A phenylalanine on a loop of the N-acetyltransferase from Thermus lies at the heart of this binding site, within reach of all three helices of a 71-residue minibinder. All structures and outcomes described here are computed, not measured: each complex is predicted and then assessed at its interface.

Target sequence: MLSPVVRPATLKDLPWMVAVLDQPYFRAYGLTPESARRLLERALREGEVYGAGEPLKALAWYCPKGGFGQGYLRLLAVAEGAQGQGLGTALMSFLLPRGLRFVLAEKENTKALAFYGRFGFQVAGELPGFVRPERTEVILWRP

Starting binder: MSIYDAAIAFIEKNKGRSPEEIYEDLLKRYKQLYESVKNPEVKRILSGEGRKAFEAFVKKQLKNQFGVDVD

Co-folded model of the target and the binder:
């Protein structure tokens, strides 16, 4: 069985990517469609965004030296209605051999923690009240 | 989301504060992260090049946002 195709994203994918990030989770951290557009344009110019599926149904923003000089997954998003199709796994399987070591997640987001845990990530540190005073983020690290 | 994205969000939510106050608060939060880490390899990563990279990133974002250098 073939995994979903992973490819670099391009500027033609930008409107779709902005729409996918227009979710309550990202809005709670202050991401608006306009700020998402600016961030993703920059990430695309740096070659740091990948998509999975055809048409694209998931995206990952990966910085090979973006976190503490190490490979850092800044964003992983799967479109609504596309969960359960192995898209997140395809992106992780693509990025892990390319040096992915760090990701940040909410401590209470048990689905995300379980997902990353399947790939060997462990909680390495905490950020209580970093962005929102009522929330704790954890850094996840893979040896 | 990365710690850099969290710092950007923090700066956006705190635009009404002085850039010096924002900078000091972000460094305090980074120190809290550092002190929460038990694994020696991760702690080494955060204390060296990682800390310098975070400080430089925050200073750059504050200069872009407020037009001033923070130290």
């Amino acid at each position: 069985m073939l995994s979903p195709v992973v490819r670099p994203a391009t500027l033609k994918d930008l409107p779709w990517m902005v729409a996918v990030l227009d979710q309550p989770y990202f809005r709670a951290y202050g991401l608006t469609p306009e700020s998402a557009r600016r961030l993703l344009e920059r990430a695309l110019r740096e070659g740091e965004v990948y998509g999975a599926g055809e048409p694209l149904k998931a995206l990952a923003w990966y910085c090979p030296k973006g976190g503490f000089g190490q490979g850092y997954l800044r964003l992983l998003a799967v479109a609504e209605g596309a969960q359960g199709q192995g898209l997140g796994t395809a992106l992780m399987s693509f990025l892990l051999p390319r040096g992915l070591r760090f990701v940040l997640a909410e401590k209470e987001n048990t689905k995300a923690l379980a997902f990353y845990g399947r790939f060997g990530f462990q909680v390495a540190g905490e950020l209580p009240g970093f962005v929102r005073p009522e929330r704790t983020e954890v850094i996840l690290w893979r040896p | 989301m990365s710690i850099y994205d969290a710092a950007i969000a923090f700066i956006e939510k705190n635009k009404g504060r002085s850039p010096e106050e924002i900078y000091e608060d972000l460094l305090k939060r980074y120190k809290q992260l550092y002190e929460s880490v038990k694994n020696p390899e991760v702690k080494r990563i955060l204390s060296g090049e990682g800390r310098k990279a975070f400080e430089a990133f925050v200073k750059k974002q504050l200069k872009n946002q407020f037009g001033v250098d923070v130290d």

That phenylalanine, target F68, initially meets binder I3, Y30, L33, I45 and L46. Another, target F130, touches binder I3, A6, L26, R29 and F54. The binder's N-terminus lies against target Y72 and R74, while the loop leading into helix 3 meets target W141.

Target residues are labelled as such throughout, and all others belong to the binder. Each trial is built on and compared with the reference, the best design up to that point.

## Trial 1: N39H/E41Q/L46R

N39H/E41Q/L46R comes out far behind the starting design in the prediction and is dropped. In the reference, loop residue N39 and helix 3 residue E41 rest on target W141, and L46 lies against target F68. The variant cannot be placed reliably, so its contacts are unknown. Putting a charge where leucine covers an aromatic ring is a plausible cost, but it cannot be separated from the other edits.

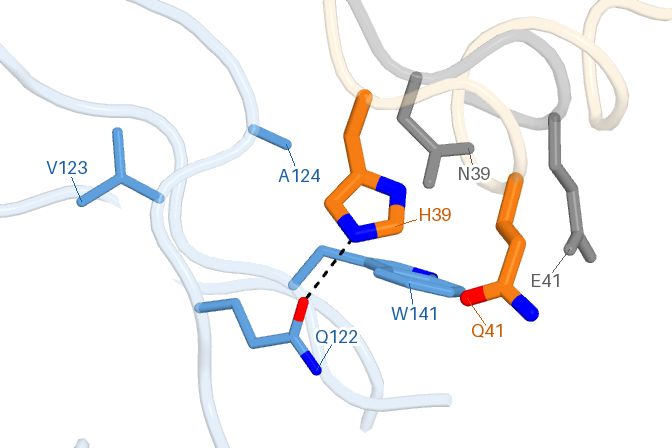
N39H and E41Q near target A124 and W141, with old side chains in gray, new ones in orange and target residues in blue. Throughout, dashed lines are the polar contacts of just the one model drawn; the description keeps to bonds found in a majority of the models.

## Trial 2: A9L/E41L/L46Q

The calculation strongly disfavors A9L/E41L/L46Q, and the starting design remains the reference. A9 in helix 1 originally touches target V131, while E41 and L46 meet target W141 and F68, respectively. Again, no dependable binding arrangement emerges. Both trials so far replace E41 and make position 46 polar, which suggests that at least one of these changes is harmful, although the added bulk at position 9 could also contribute.

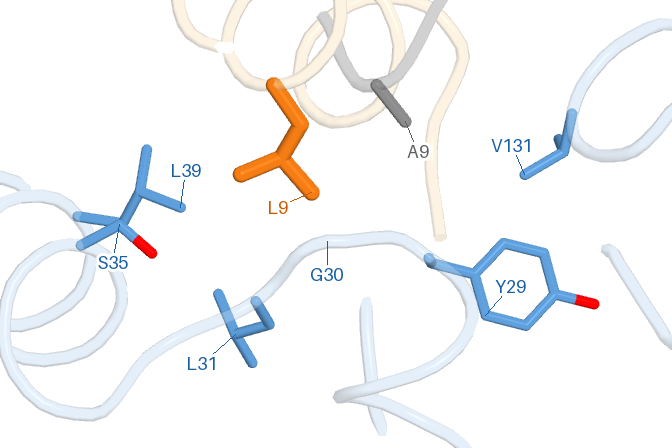
A9L with target Y29, G30, L31 and V131.

## Trial 3: Y4G/L33I

Y4G/L33I leaves predicted binding about the same and is not kept. Glycine gives up the contact of Y4 with target G66. In helix 2, L33 spans target F68, G125, E126, L127 and I139, whereas the β-branched isoleucine reaches only target L127 and F130. Contacts made by A9, L26 and R29 also disappear. These losses do not explain the level outcome.

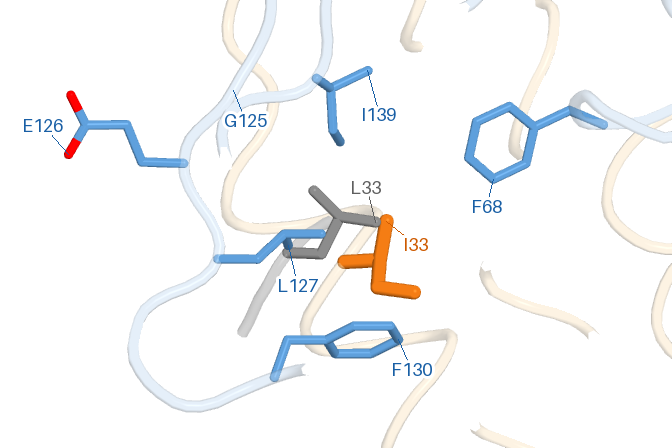
L33I among target F68, L127, F130 and I139.

## Trial 4: V37S

V37S outperforms the starting design in silico and becomes the reference. In the loop after helix 2, valine only grazes target A124 and G125, while serine forms a hydrogen bond to the backbone of target A124. A small hydroxyl-bearing side chain probably suits this strand because it can satisfy a backbone polar group, which valine cannot. Elsewhere, M1 gains contact with target L75 and F10 with target F130, while V42 loses target F102.

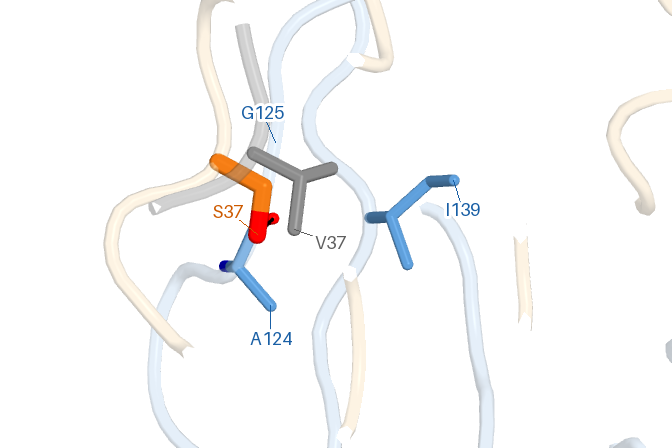
V37S beside target A124, G125 and I139.

## Trial 5: S2Q/R29S

Predicted binding is much weaker with S2Q/R29S, so neither edit is retained. Q2 keeps the contact of S2 with target Y72 and adds target R74, but neighbouring M1 loses its backbone hydrogen bond to that arginine. In helix 2, S29 still touches target F130 but lacks the hydrogen bond that R29 makes to the backbone of target P128 in the reference. The cost may come from a disturbed N-terminus, the shorter side chain at position 29, or both.

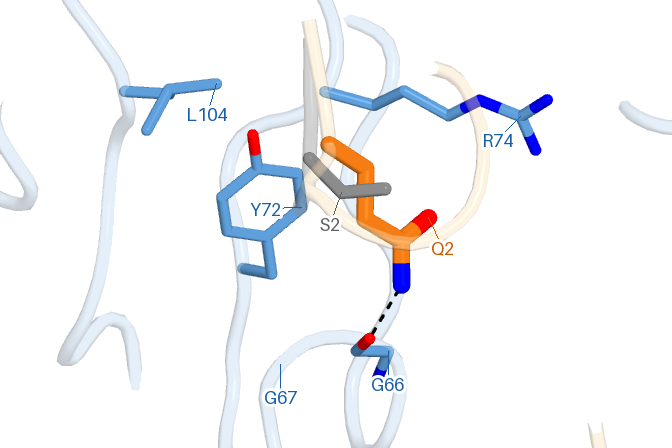
S2Q near target Y72, R74 and L104.

## Trial 6: R29F/A53L

R29F/A53L is expected to enhance affinity, and both edits join V37S in the reference. F29 trades arginine's hydrogen bond to target P128 for contact with target G129, while staying against target F130. In helix 3, L53 reaches target F68, where alanine has no consistent contact. I45 also regains target Q70, and K13 bonds to the backbone of target A28. Extra nonpolar surface against the target's phenylalanines is a reasonable explanation, though neither edit can take the credit alone.

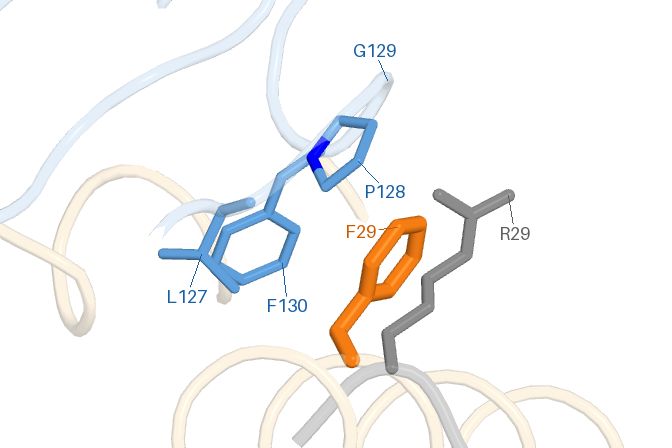
R29F alongside target L127, P128, G129 and F130.

## Trial 7: F29Y/N39H

F29Y/N39H is roughly level with the reference in the prediction and is not adopted. The new tyrosine stays on target F130 and touches target L127 in place of G129. Histidine at position 39 rests on target W141, as asparagine does. Each edit preserves the contact with an aromatic partner, which may be why the pair is tolerated.

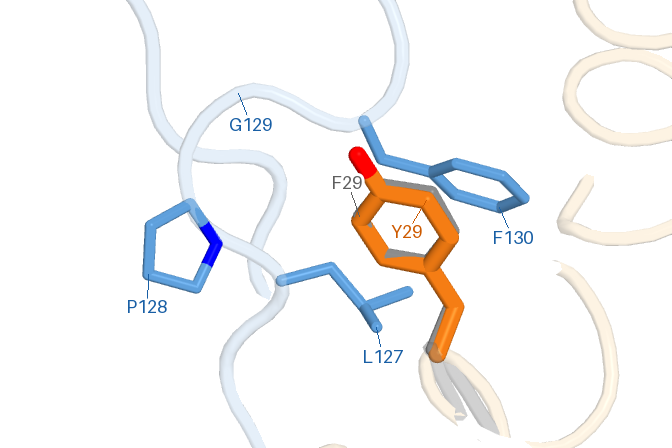
F29Y with target L127, G129 and F130.

## Trial 8: A7Q/L26N/Q32L

A7Q/L26N/Q32L underperforms by a wide margin in silico and is discarded. A7 only brushes target F130, whereas Q7 lies against target R74 and hydrogen-bonds to it. In helix 2, N26 retains little of leucine's contact with target F130, and position 32 remains marginal. The binder shifts on the target: M1 loses target Y29 and its backbone bond to target R74, and S2 leaves target Y72. The new interactions apparently fail to offset this rearrangement, which cannot be assigned to any one edit.

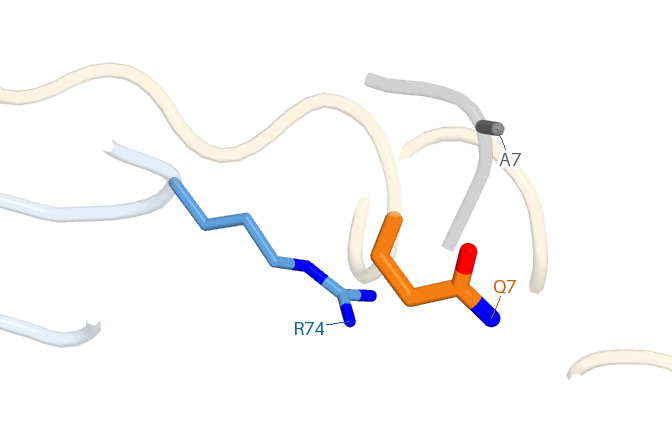
A7Q beside target R74, with the old binder laid onto the new pose.

## Trial 9: Y4F/L53Y

The calculation shows no clear preference for Y4F/L53Y, and the reference stands. Without the hydroxyl, F4 exchanges a hydrogen bond to the backbone of target F68 for packing against that residue. Y53 makes only glancing contact with target F68, unlike leucine, and I45 loses target Q70. The edits may offset each other, or each may matter little.

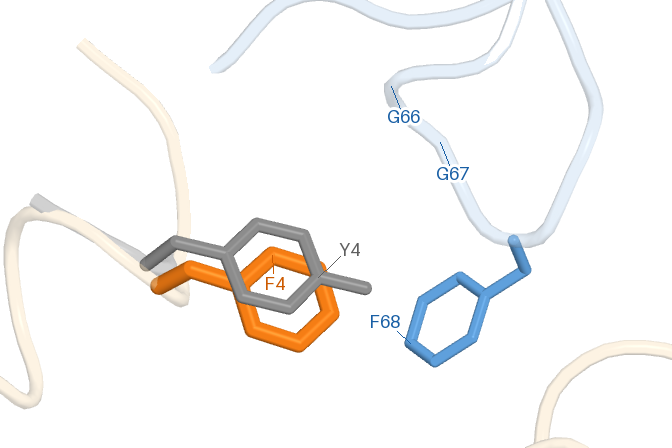
Y4F next to target G66, G67 and F68.

## Trial 10: S36I/S37Y/G50L

S36I/S37Y/G50L is expected to reduce affinity sharply and is rejected. In the reference, S36 and S37 hydrogen-bond to the backbone of target E126 and A124, respectively, and G50 in helix 3 sits just within reach of target F68. The variant has no reliable placement from which to read new contacts. Every edit enlarges a small residue close to the target, so crowding and loss of the serine bonds are both plausible causes.

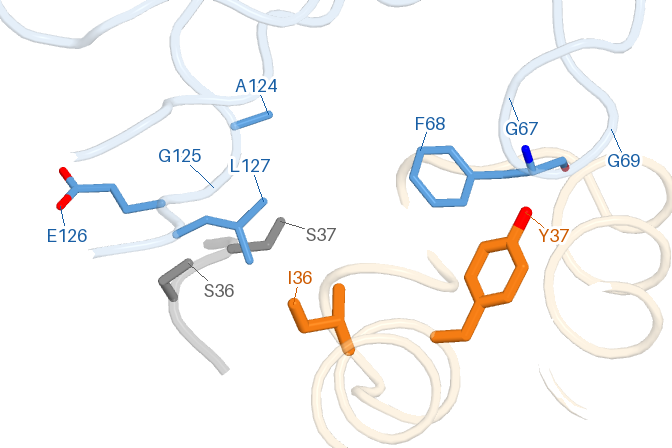
S36I and S37Y near target F68, A124, G125 and E126, with the variant laid onto the earlier design's pose.

## Trial 11: K13R/E55V/F57H

K13R/E55V/F57H comes out ahead in the prediction, and all three edits enter the reference. In helix 1, K13 hydrogen-bonds to the backbone of target A28 and V131. R13 bonds instead to the backbone of target F130 and V131 and also lies against target V131. Its broad guanidinium group may be better suited to bridging neighbouring carbonyls. Positions 55 and 57 in helix 3 have no persistent target contact before or after, but they could act through the binder's fold, so the gain belongs to the set.

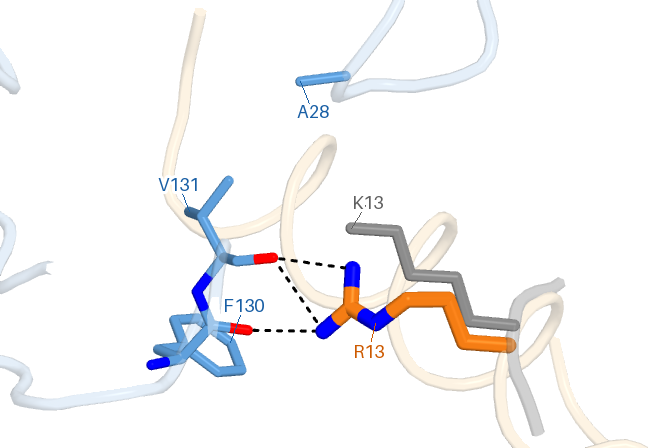
K13R with target A28, F130 and V131.

## Trial 12: R44K

Predicted binding is essentially unchanged by R44K, which is not carried forward. Neither side chain at this helix 3 position engages the target consistently, and the positive charge is conserved. The backbone hydrogen bond from I3 to target Y72 drops out of the model without an evident penalty.

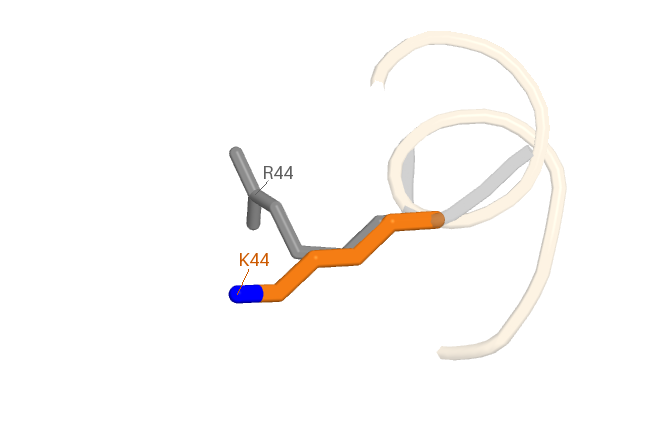
R44K, with no target residue close enough to be drawn.

## Trial 13: I3F

I3F is disfavored by the calculation, so isoleucine stays. At the start of helix 1, both residues contact target F68, L127 and F130 and make a backbone hydrogen bond to target Y72. The differences appear nearby: M1 leaves target F26 and L31 for target V131, and Y4 loses its bond to the backbone of target F68. The larger ring may fit only by displacing the surrounding N-terminal residues.

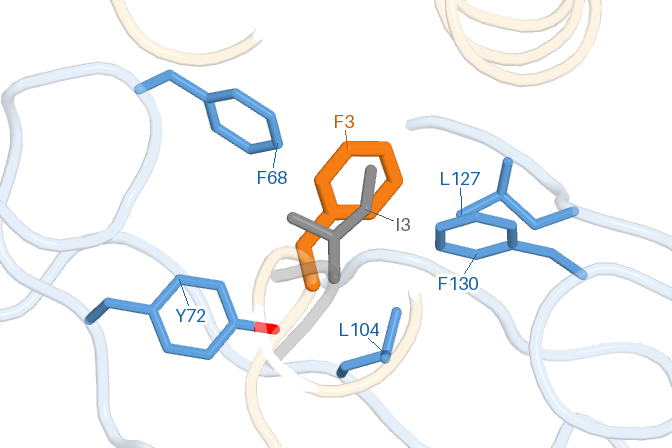
I3F among target F68, Y72, L127 and F130.

## Trial 14: I3T/Y4Q/L53V

I3T/Y4Q/L53V gives weaker predicted binding and is set aside. T3 keeps the backbone bond to target Y72 but loses isoleucine's packing against target F68, L127 and F130. Q4 lacks tyrosine's bond to target F68 and merely skims target G66 and R74, while V53 still reaches target F68. Although the edits are not separated, this result and I3F together suggest that position 3 prefers a medium-sized aliphatic side chain.

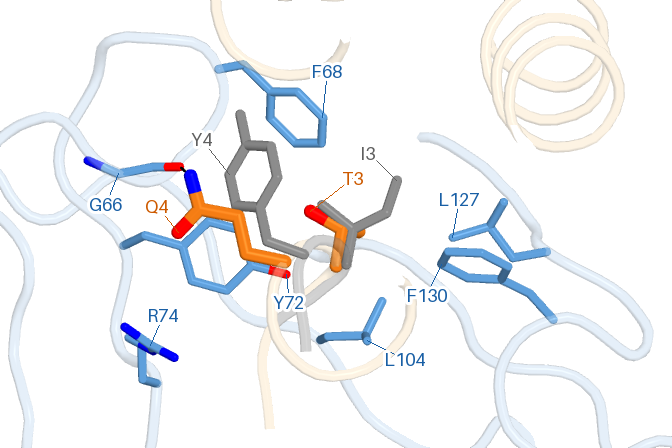
I3T and Y4Q near target G66, F68, Y72, R74 and F130.

## Trial 15: A9L/F29W

A9L/F29W falls far behind in the prediction, leaving the reference in place. A9 sits against target Y29, whereas the larger leucine only grazes target Y29 and G30. W29 keeps the contacts with target G129 and F130, adds target L127 and hydrogen-bonds to the backbone of target P128. Meanwhile, M1 loses target F26 and L31, and D5 loses target Y29. A9L also appears in the strongly disfavored trial 2, so it may unseat helix 1, but a cost from tryptophan cannot be excluded.

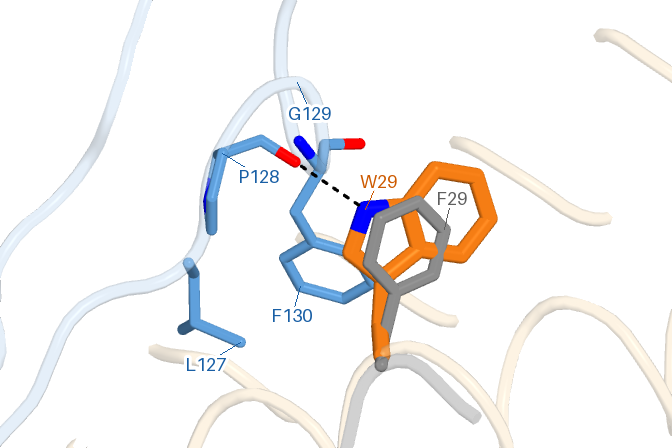
F29W alongside target L127, P128, G129 and F130.

## Trial 16: V42F

V42F underperforms the reference in silico and is not kept. In helix 3, valine touches target A124 and W141, and phenylalanine extends this to target F102 and I139. At the other end of the interface, M1 loses target F26 and L31, and D5 loses target Y29. The ring may wedge the binder out of its preferred seating. However, the same M1 losses accompany the different edits of trials 13 to 15, so their role is uncertain.

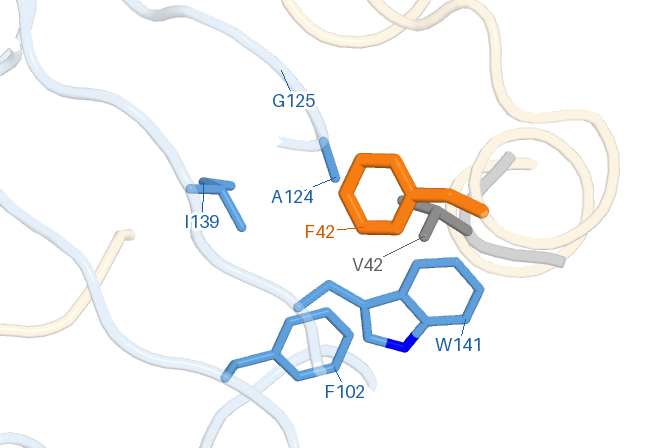
V42F among target F102, A124, I139 and W141.

## The final design

The best design is the reference established in trial 11. It carries K13R/F29 in place of R29/V37S/A53L/E55V/F57H, and its predicted binding is much stronger than that of the start, with a confidently modelled interface.

Final binder: MSIYDAAIAFIERNKGRSPEEIYEDLLKFYKQLYESSKNPEVKRILSGEGRKLFVAHVKKQLKNQFGVDVD

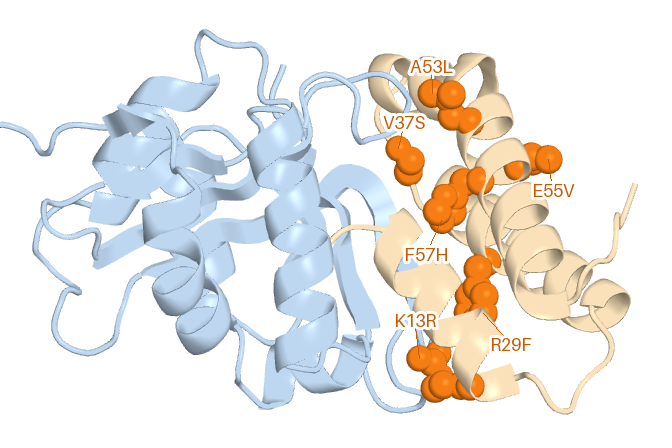
The whole final complex, with the target in pale blue, the binder in pale orange and side chains that differ from the start as orange spheres.

## What this target wants

The predictions favor nonpolar cover for target F68 and F130. I3 touches both, and isoleucine is the preferred residue among those tried there. Y30, L33, I45, L46 and L53 surround target F68, while A6, L26 and F29 meet target F130. Phenylalanine or tyrosine appears to suit position 29, and positions 4, 33 and 53 allow some variation.

Around this core, the favored designs offer hydrogen bonds to the target's backbone: serines at 36 and 37 for target E126 and A124, and arginine at 13 for target F130 and V131. Of the retained edits, only V37S shows its benefit in isolation. These designs also keep the N-terminus at target R74, through the backbone of M1 and a salt bridge from D5, and a compact valine at 42 against target W141.

The calculation disfavors phenylalanine at positions 3 and 42, even where local contacts persist or grow. Combined edits argue more tentatively against polar residues at 3, 26 and 46, and against bulky replacements for the small residues at 9, 36, 37 and 50.